Side-chain edits in a nanobody against a Bacillota HEAT repeat protein

The starting design was a nanobody (VHH) that had no reliably predicted position on its target, a HEAT repeat domain-containing protein from Bacillota. The structures, and the direction of every change in binding, came from computation and were not checked by experiment.

Target sequence, possibly one domain of the protein: MEQHDLSKIQKLQEKGKSDKIIKYLSSSDDTVVVAALEALSRIKDEDSVNSIAHMIDNPDPKIRVEAAKALGSIGTEYAKTYLLHRLNAEQDETVKAAIKEALHTLAEHH

Starting nanobody: QLQLVESGGGLVQPGGSLRLSCEASGFISSISVDYWYRQAPGKQRELVAFIFSDGETLYADSVKGRFTISRDNAKNTVYLQMNSLRPEDTAIYYCAKTQLVRGLAYEYWGKGTPVTVSS

Here is the predicted structure of the unmutated complex.
């Protein structure tokens, strides 16, 4: 079940089908959500970036960590804006660390 | 508008120390990150250190334990204390700042200050 979804996300990523991958962000399986975030971060089109950015406000801190990582790998000024906005409001220390690491990654590849 | 000006570079012997300064003038947001980069001739620019507005710092592995980034908010100045300098630290050092202005991230760069570590 999980393996089927992961394989499908990989194939969709190879085809750049961000609109279909975005639907996996609503999965109840965190592994599937993380795989979707990674795939969208590699596509990097406007819909992918916007959907990842929405997930940085997710109520689950584990998902916010993965959204921050995905924004860090995208490398755009738009990703910096979302990361800085969330950092200012974030109270979870693990999520703060992930956001700071994402900003560090963006700075390294600048 | 914001301008960044570096100072404090120069020639130093191996094992020596230098302190670089980056003075900011203009509008400074409370939500920002400050950086030091360096670029040696013929090499890619690399991140050296950065400091968040809450004071937390991160360093490149090549400089950990030798370099310290710090900030004096009263002077709008960011520092890079460089100790135990090595010839491979020879580069032009640039400061940079990213800050939120009206909800958007803006990035500013200094012109650079050269550092040469040579006997």
């Amino acid at each position: 079940m999980e393996q089927h979804d992961l394989s499908k996300i990989q194939k969709l990523q190879e085809k750049g089908k961000s609109d279909k991958i975005i639907k996996y962000l609503s999965s109840s399986d965190d592994t599937v959500v993380v795989a979707a975030l990674e795939a969208l971060s590699r596509i990097k089109d406007e819909d992918s970036v916007n959907s990842i950015a929405h997930m940085i406000d997710n109520p689950d801190p584990k998902i916010r960590v993965e959204a921050a990582k995905a924004l860090g790998s995208i490398g755009t000024e738009y990703a910096k804006t979302y990361l800085l906005h969330r950092l200012n409001a974030e109270q979870d220390e693990t999520v703060k660390a992930a956001i700071k690491e994402a900003l560090h990654t963006l700075a390294e590849h600048h | 508008q914001l301008q960044l000006v570096e100072s404090g570079g120069g020639l130093v012997q191996p094992g020596g120390s230098l302190r670089l300064s980056c003075e900011a003038s203009g509008f400074i947001s409370s939500i920002s990150v400050d950086y030091w980069y360096r670029q040696a001739p013929g090499k890619q620019r690399e991140l050296v250190a950065f400091i968040f507005s809450d004071g937390e710092t991160l360093y490149a592995d090549s400089v950990k334990g030798r370099f310290t980034i710090s900030r004096d908010n009263a002077k709008n100045t960011v520092y890079l204390q460089m100790n135990s300098l090595r010839p491979e630290d020879t580069a032009i050092y640039y400061c940079a700042k990213t800050q939120l202005v009206r909800g958007l991230a803006y990035e500013y760069w200094g012109k650079g200050t050269p550092v040469t570590v040579s006997s």

Residues are numbered sequentially along each chain, not by an antibody scheme. All edits were to the nanobody, and each mutant was built on and compared with the best design so far, called the reference.

1. Leu58Asp+Gly103Leu was predicted to bind about as well as the starting design, which remained the reference. The edits put a negative charge in CDR2 and a hydrophobic side chain on a flexible position in CDR3. Neither design could be placed on the target with confidence, so there were no contacts to compare.

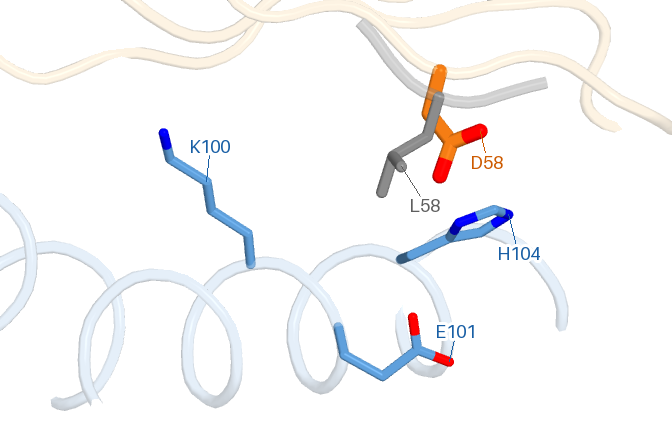
Leu58Asp near target Lys100, Glu101 and His104, with the old side chain gray, the new one orange and target residues blue, as in all close-ups. Each close-up shows one of several predicted models, with close polar atoms joined by dashes; the discussion ignores those that don't recur across predictions.

2. Leu58Lys was predicted to bind more tightly and became the reference. The nanobody now had a well-defined position, in which its new CDR2 lysine lay against target Lys100 and His104 and formed a salt bridge with target Glu101. Lysine probably suited this helical patch because it offers a hydrocarbon stem for packing, as leucine does, and adds a positive tip for the glutamate.

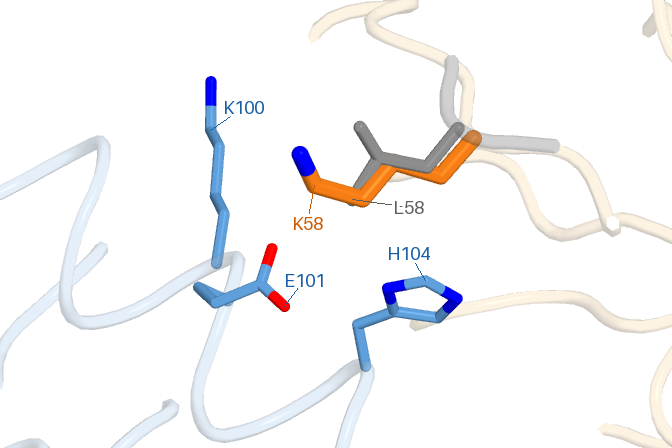
Leu58Lys with target Lys100, Glu101 and His104.

3. Phe52Arg+Lys58Asn was predicted to bind much more weakly and was dropped. In the reference, CDR2 Phe52 rested on target Lys100 and Leu103, while binder Lys58 paired with target Glu101. The mutant had no dependable pose. Arginine may have been repelled by the target lysine, and asparagine could not keep the salt bridge, so either edit could have been responsible.

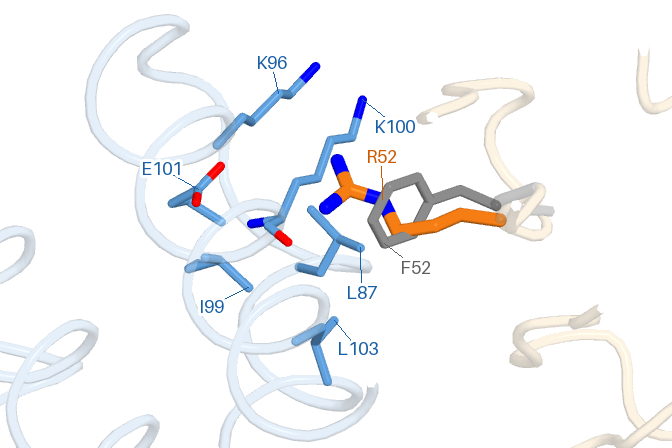
Phe52Arg laid onto the reference pose, with target Leu87, Lys96, Ile99, Lys100, Glu101 and Leu103.

4. With Phe50Tyr alone, the nanobody was predicted to bind far more weakly, and phenylalanine stayed. Its ring in CDR2 had packed against target Leu103 and His104, whereas the tyrosine version could not be placed reliably. The only difference was a hydroxyl group, which suggests that this spot had no room for a longer ring or no partner for a buried polar atom.

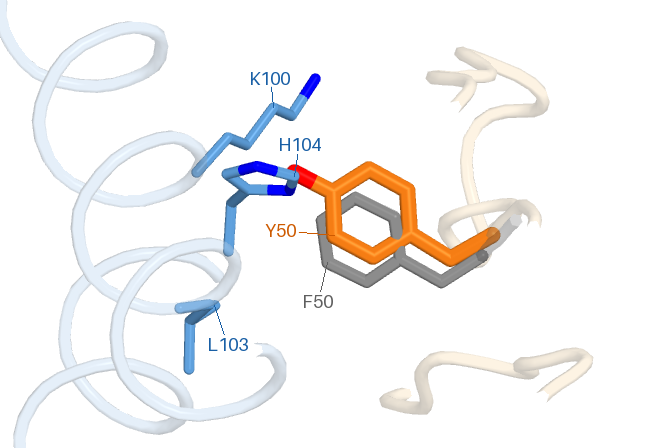
Phe50Tyr beside target Lys100, Leu103 and His104.

5. Ile31Tyr+Phe52Ser gave a mutant predicted to bind much more weakly, so the reference stood. CDR1 Ile31 had touched target Leu84 and Asn88, and binder Phe52 had covered target Lys100 and Leu103. No clear binding mode remained. Tyrosine may have crowded the first site while serine left the second underfilled, though the two effects could not be separated.

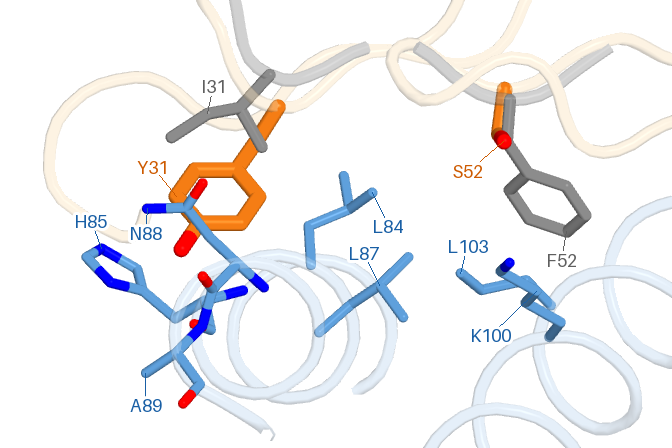
Ile31Tyr+Phe52Ser laid onto the reference pose, with target residues including Leu84, Asn88, Lys100 and Leu103.

6. Val33Ala+Asp54Ser was predicted to bind far more weakly and was set aside. CDR1 Val33 had only grazed target Leu84, but CDR2 Asp54 had formed a salt bridge with target Lys100, which neutral serine cannot do. That loss is a plausible cause, although trimming the valine could also have loosened CDR1. The mutant's placement was too uncertain to tell.

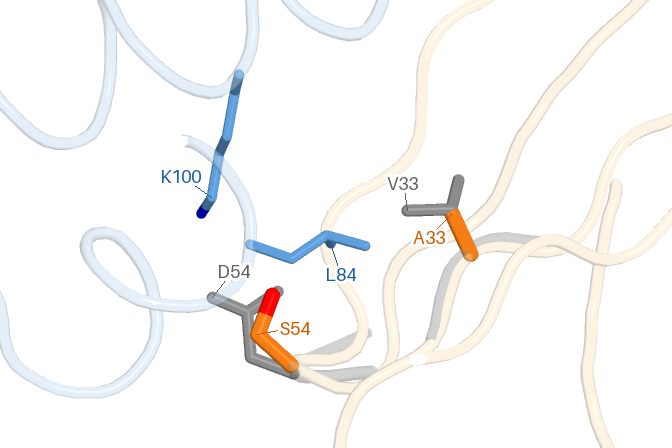
Val33Ala+Asp54Ser laid onto the reference pose, with target Leu84 and Lys100.

7. The Tyr35Val+Ala105Leu mutant was predicted to bind much more weakly, and neither edit was kept. CDR1 Tyr35 had reached target Ala107, while CDR3 Ala105 had sat against target Thr81 and hydrogen-bonded to it through the backbone. The mutant lacked a convincing pose. Valine was perhaps too short for the first contact, or leucine too bulky for the close approach at the second.

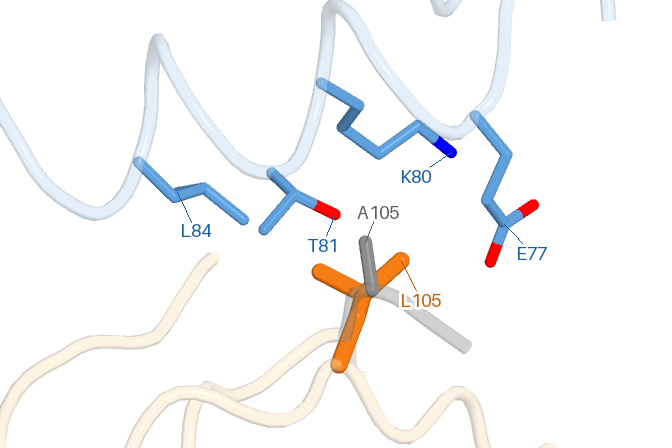
Ala105Leu with target Glu77, Lys80, Thr81 and Leu84.

8. Ile31Leu+Phe52Trp was predicted to bind far more weakly and was discarded. The original side chains had met target Leu84 and Asn88, and target Lys100 and Leu103, respectively, but the replacements gave no trustworthy contacts. Both edits preserved hydrophobic character, so shape seems to have mattered at one site or both: leucine branches differently from isoleucine, and tryptophan adds a second ring.

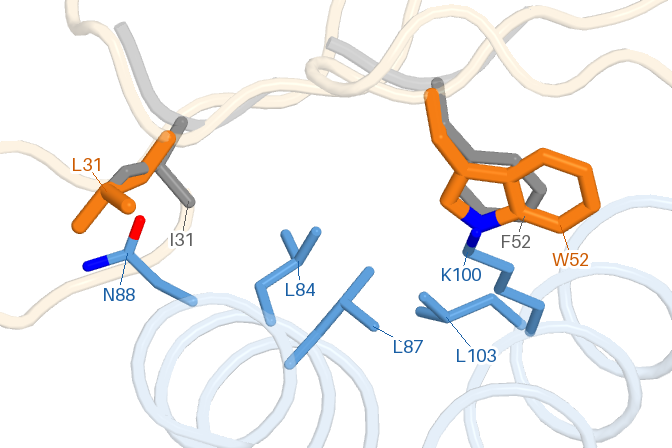
Ile31Leu+Phe52Trp among target Leu84, Leu87, Asn88, Lys100 and Leu103.

9. Carrying Tyr35Phe+Phe52Tyr, the nanobody was predicted to bind much more weakly, leaving the reference unchanged. One edit removed a hydroxyl from the ring on target Ala107, and the other added one to the ring on target Lys100 and Leu103. The pose became uncertain, and the old contacts did not explain which small change mattered.

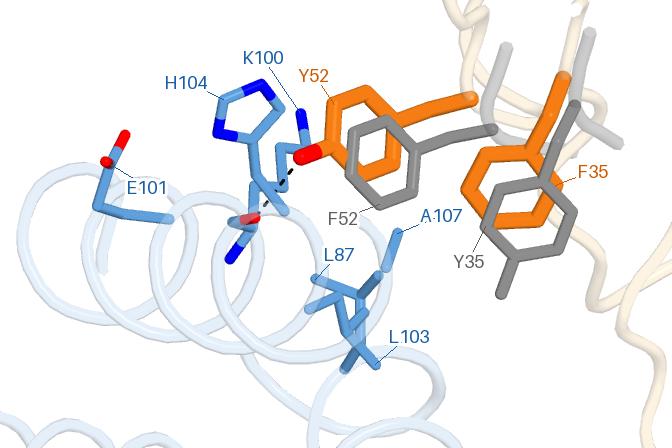
Tyr35Phe+Phe52Tyr with target residues including Lys100, Leu103, His104 and Ala107.

10. Glu56Leu was predicted to bind far more weakly and was not retained. CDR2 Glu56 had both lain along target Lys100 and formed a salt bridge with it, while the leucine mutant found no settled position. A branched, wholly nonpolar side chain was probably a poor neighbor for the lysine, offering nothing to its charged tip in place of the carboxylate.

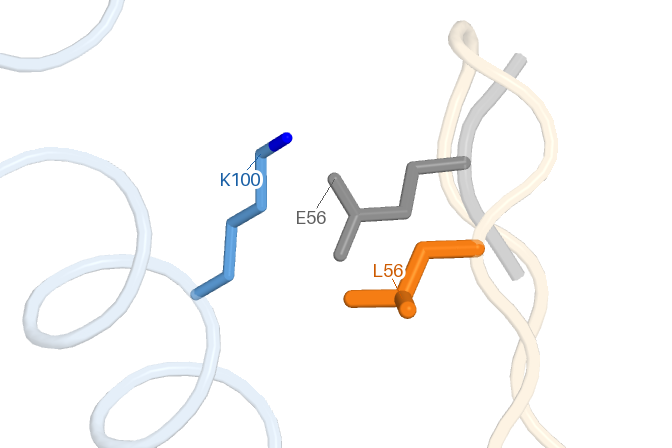
Glu56Leu next to target Lys100.

11. Asp54Glu+Leu100Met was predicted to bind much more weakly, so it went no further. Binder Asp54 had paired with target Lys100, and CDR3 Leu100 had nestled among target Thr81, Leu84 and His85. Although the edits conserved charge and hydrophobicity, the mutant could not be positioned confidently. Both side chains grew longer, and at least one may have overshot its partner.

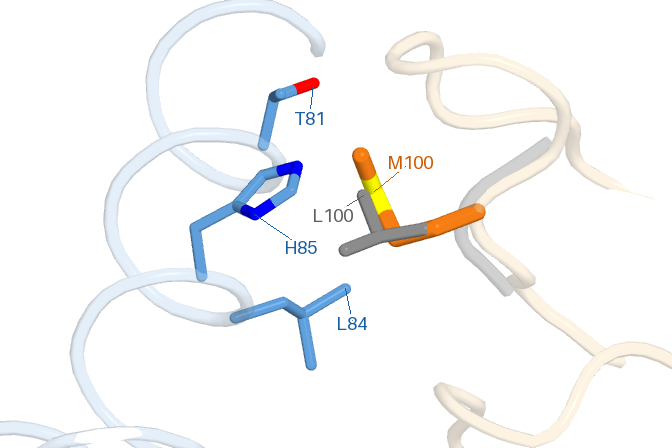
Leu100Met with target Thr81, Leu84 and His85.

12. Two CDR3 edits, Thr98Pro+Leu100Val, gave a design predicted to bind far more weakly, and both were dropped. Binder Thr98 had just brushed target Lys80 and Leu84, whereas binder Leu100 had packed against target Thr81, Leu84 and His85. No reliable pose survived. Proline might have distorted the base of the loop, or valine might have fallen short of the target helix.

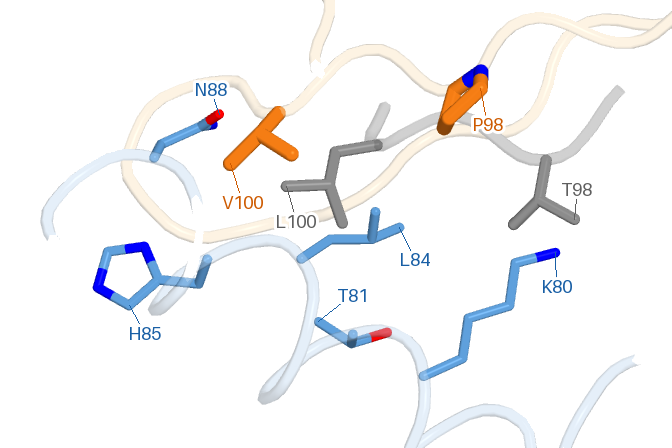
Thr98Pro+Leu100Val with target Lys80, Thr81, Leu84, His85 and Asn88.

13. Asp54Arg+Glu107His was predicted to bind much more weakly, and the reference held. Binder Asp54 had formed a salt bridge with target Lys100. CDR3 Glu107 had formed another with target Lys80, besides touching and hydrogen-bonding to target His110. The mutant had no definite placement, plausibly because it removed two acids facing lysines and turned one into a positive charge.

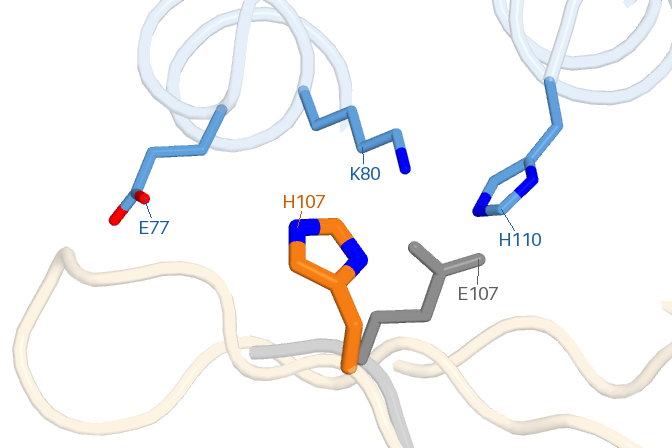
Glu107His laid onto the reference pose, with target Glu77, Lys80 and His110.

14. Glu56Tyr+Glu107Asp was predicted to bind more tightly and became the reference. Binder Tyr56 still lay against target Lys100 without the salt bridge, and an aromatic face can accommodate a lysine in a way leucine cannot. Binder Asp107 kept the salt bridge to target Lys80 and the hydrogen bond to target His110, but no longer packed against that histidine. Elsewhere, binder Phe50 gained contact with target Ala107, while binder Lys58 and Leu100 lost their packing on target Lys100 and Thr81, respectively. These mixed changes did not clearly explain the gain, and neither edit could be credited alone.

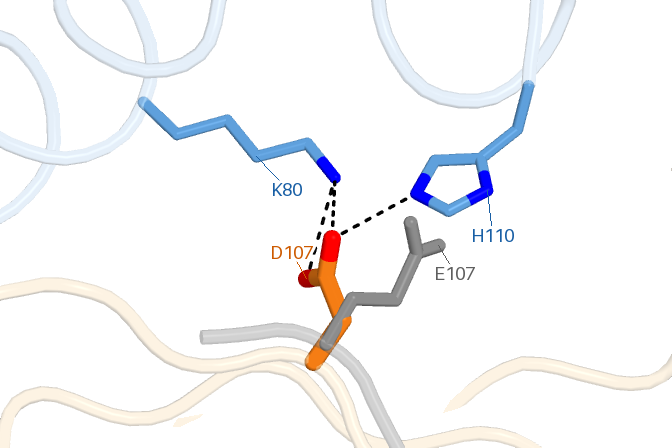
Glu107Asp with target Lys80 and His110.

15. Gly103Ser left predicted binding essentially unchanged, so glycine stayed. This CDR3 position had made only glancing contact with target Thr81, whereas serine touched target His85 and hydrogen-bonded to it. The added bond may simply have been offset by the cost of shedding water or of replacing glycine in the loop.

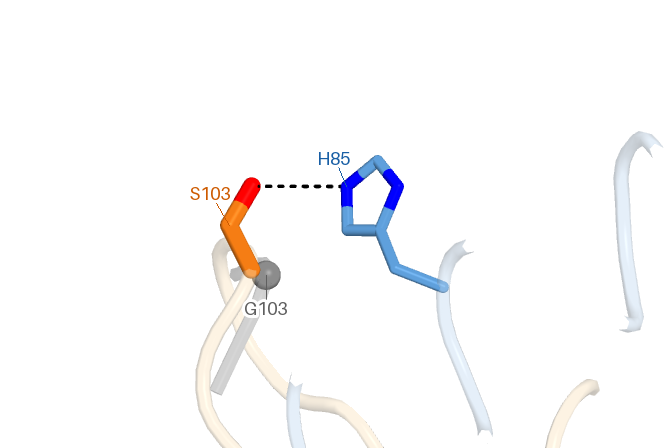
Gly103Ser beside target His85.

16. With Asp107Tyr, the nanobody was predicted to bind far more weakly, and aspartate was retained. The acid had linked target Lys80 and His110, while the tyrosine mutant had no credible pose. Both glutamate and aspartate had served here, so this single edit suggested a need for negative charge, a limit on bulk, or both.

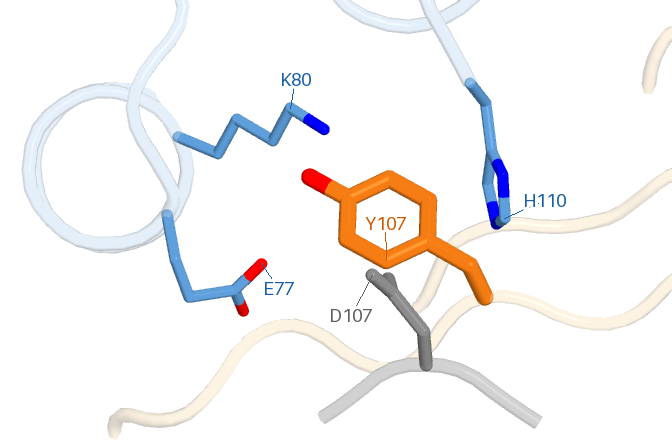
Asp107Tyr with target Glu77, Lys80 and His110.

17. Phe50Met was predicted to bind more tightly and was carried forward. Phenylalanine had touched target Leu103, His104 and Ala107, and methionine kept only the last two. Binder Phe52 also lost a contact with target Leu87, so additional contacts were not the explanation. Together with the tyrosine result, this hinted at a snug site where a slim, flexible hydrophobic chain fitted more easily than a rigid ring.

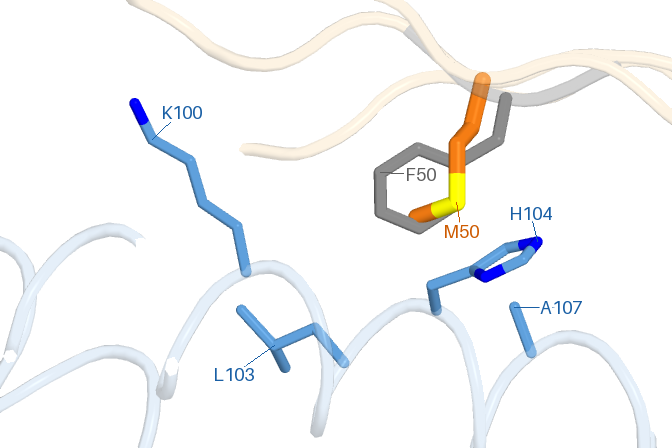
Phe50Met with target Lys100, Leu103, His104 and Ala107.

18. Tyr56Glu+Leu104Ile was predicted to bind more tightly and replaced the reference. Returning binder position 56 to glutamate restored its salt bridge with target Lys100 and kept the packing. CDR3 Ile104, like the leucine before it, only skimmed target Thr81. Binder Lys58 regained contact with target Lys100, and binder Thr98 now packed against target Leu84. The salt bridge was the most visible candidate, but isoleucine could have helped by shaping the loop.

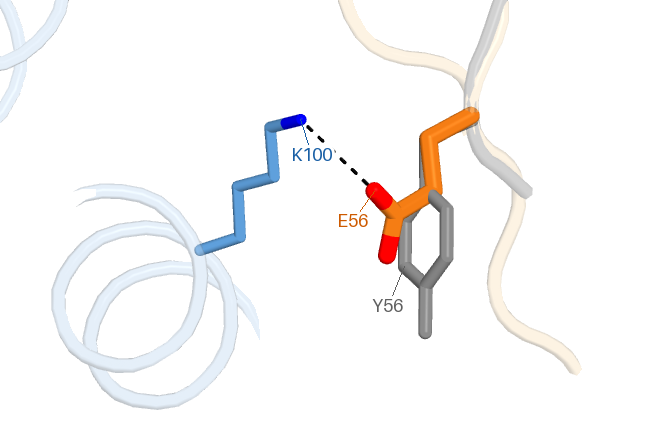
Tyr56Glu next to target Lys100.

That mutant was the best overall and was predicted to bind far more tightly than the start, from which it differed by Phe50Met+Leu58Lys+Leu104Ile+Glu107Asp.

Final nanobody: QLQLVESGGGLVQPGGSLRLSCEASGFISSISVDYWYRQAPGKQRELVAMIFSDGETKYADSVKGRFTISRDNAKNTVYLQMNSLRPEDTAIYYCAKTQLVRGIAYDYWGKGTPVTVSS

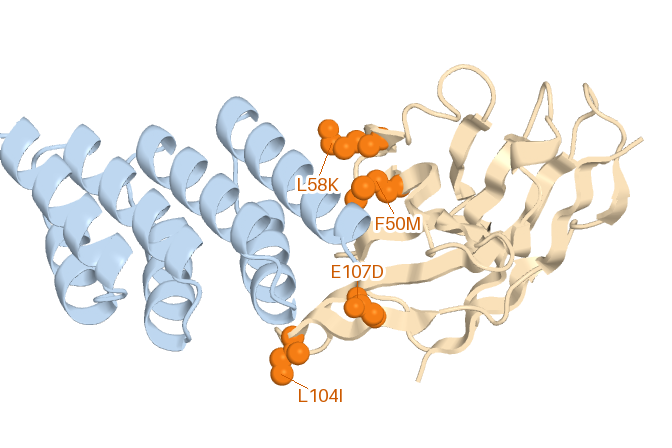
The final complex, with the target pale blue, the nanobody pale orange and side chains that differ from the start as orange spheres.

For this mostly helical site, the predictions favor complementary charges around closely fitted hydrophobic side chains. They favor lysine at binder position 58 for target Glu101, aspartate at 54 and glutamate at 56 for target Lys100, and an acid at binder position 107 for target Lys80 and His110, despite the like charge of target Glu77 nearby. Tyrosine was also tolerated at 56.

For packing, they favor binder Met50 on target His104 and Ala107, Phe52 on target Lys100 and Leu103, and Tyr35 on target Ala107. Binder Ile31, Thr98 and Leu100 gathered around target Leu84, with the small Ala105 against target Thr81. The unedited framework also took part: Tyr37 and Arg45 hydrogen-bonded to the backbone of target Ala107 and His110, respectively, Leu47 covered target Ala107 and Glu108, and Trp109 met target His110.

The predictions argue most directly against tyrosine at binder positions 50 and 107 and leucine at 56. They also counsel caution at binder positions 31, 35, 52, 54 and 100, where even conservative replacements accompanied much weaker predicted binding, although those were only ever tested in pairs.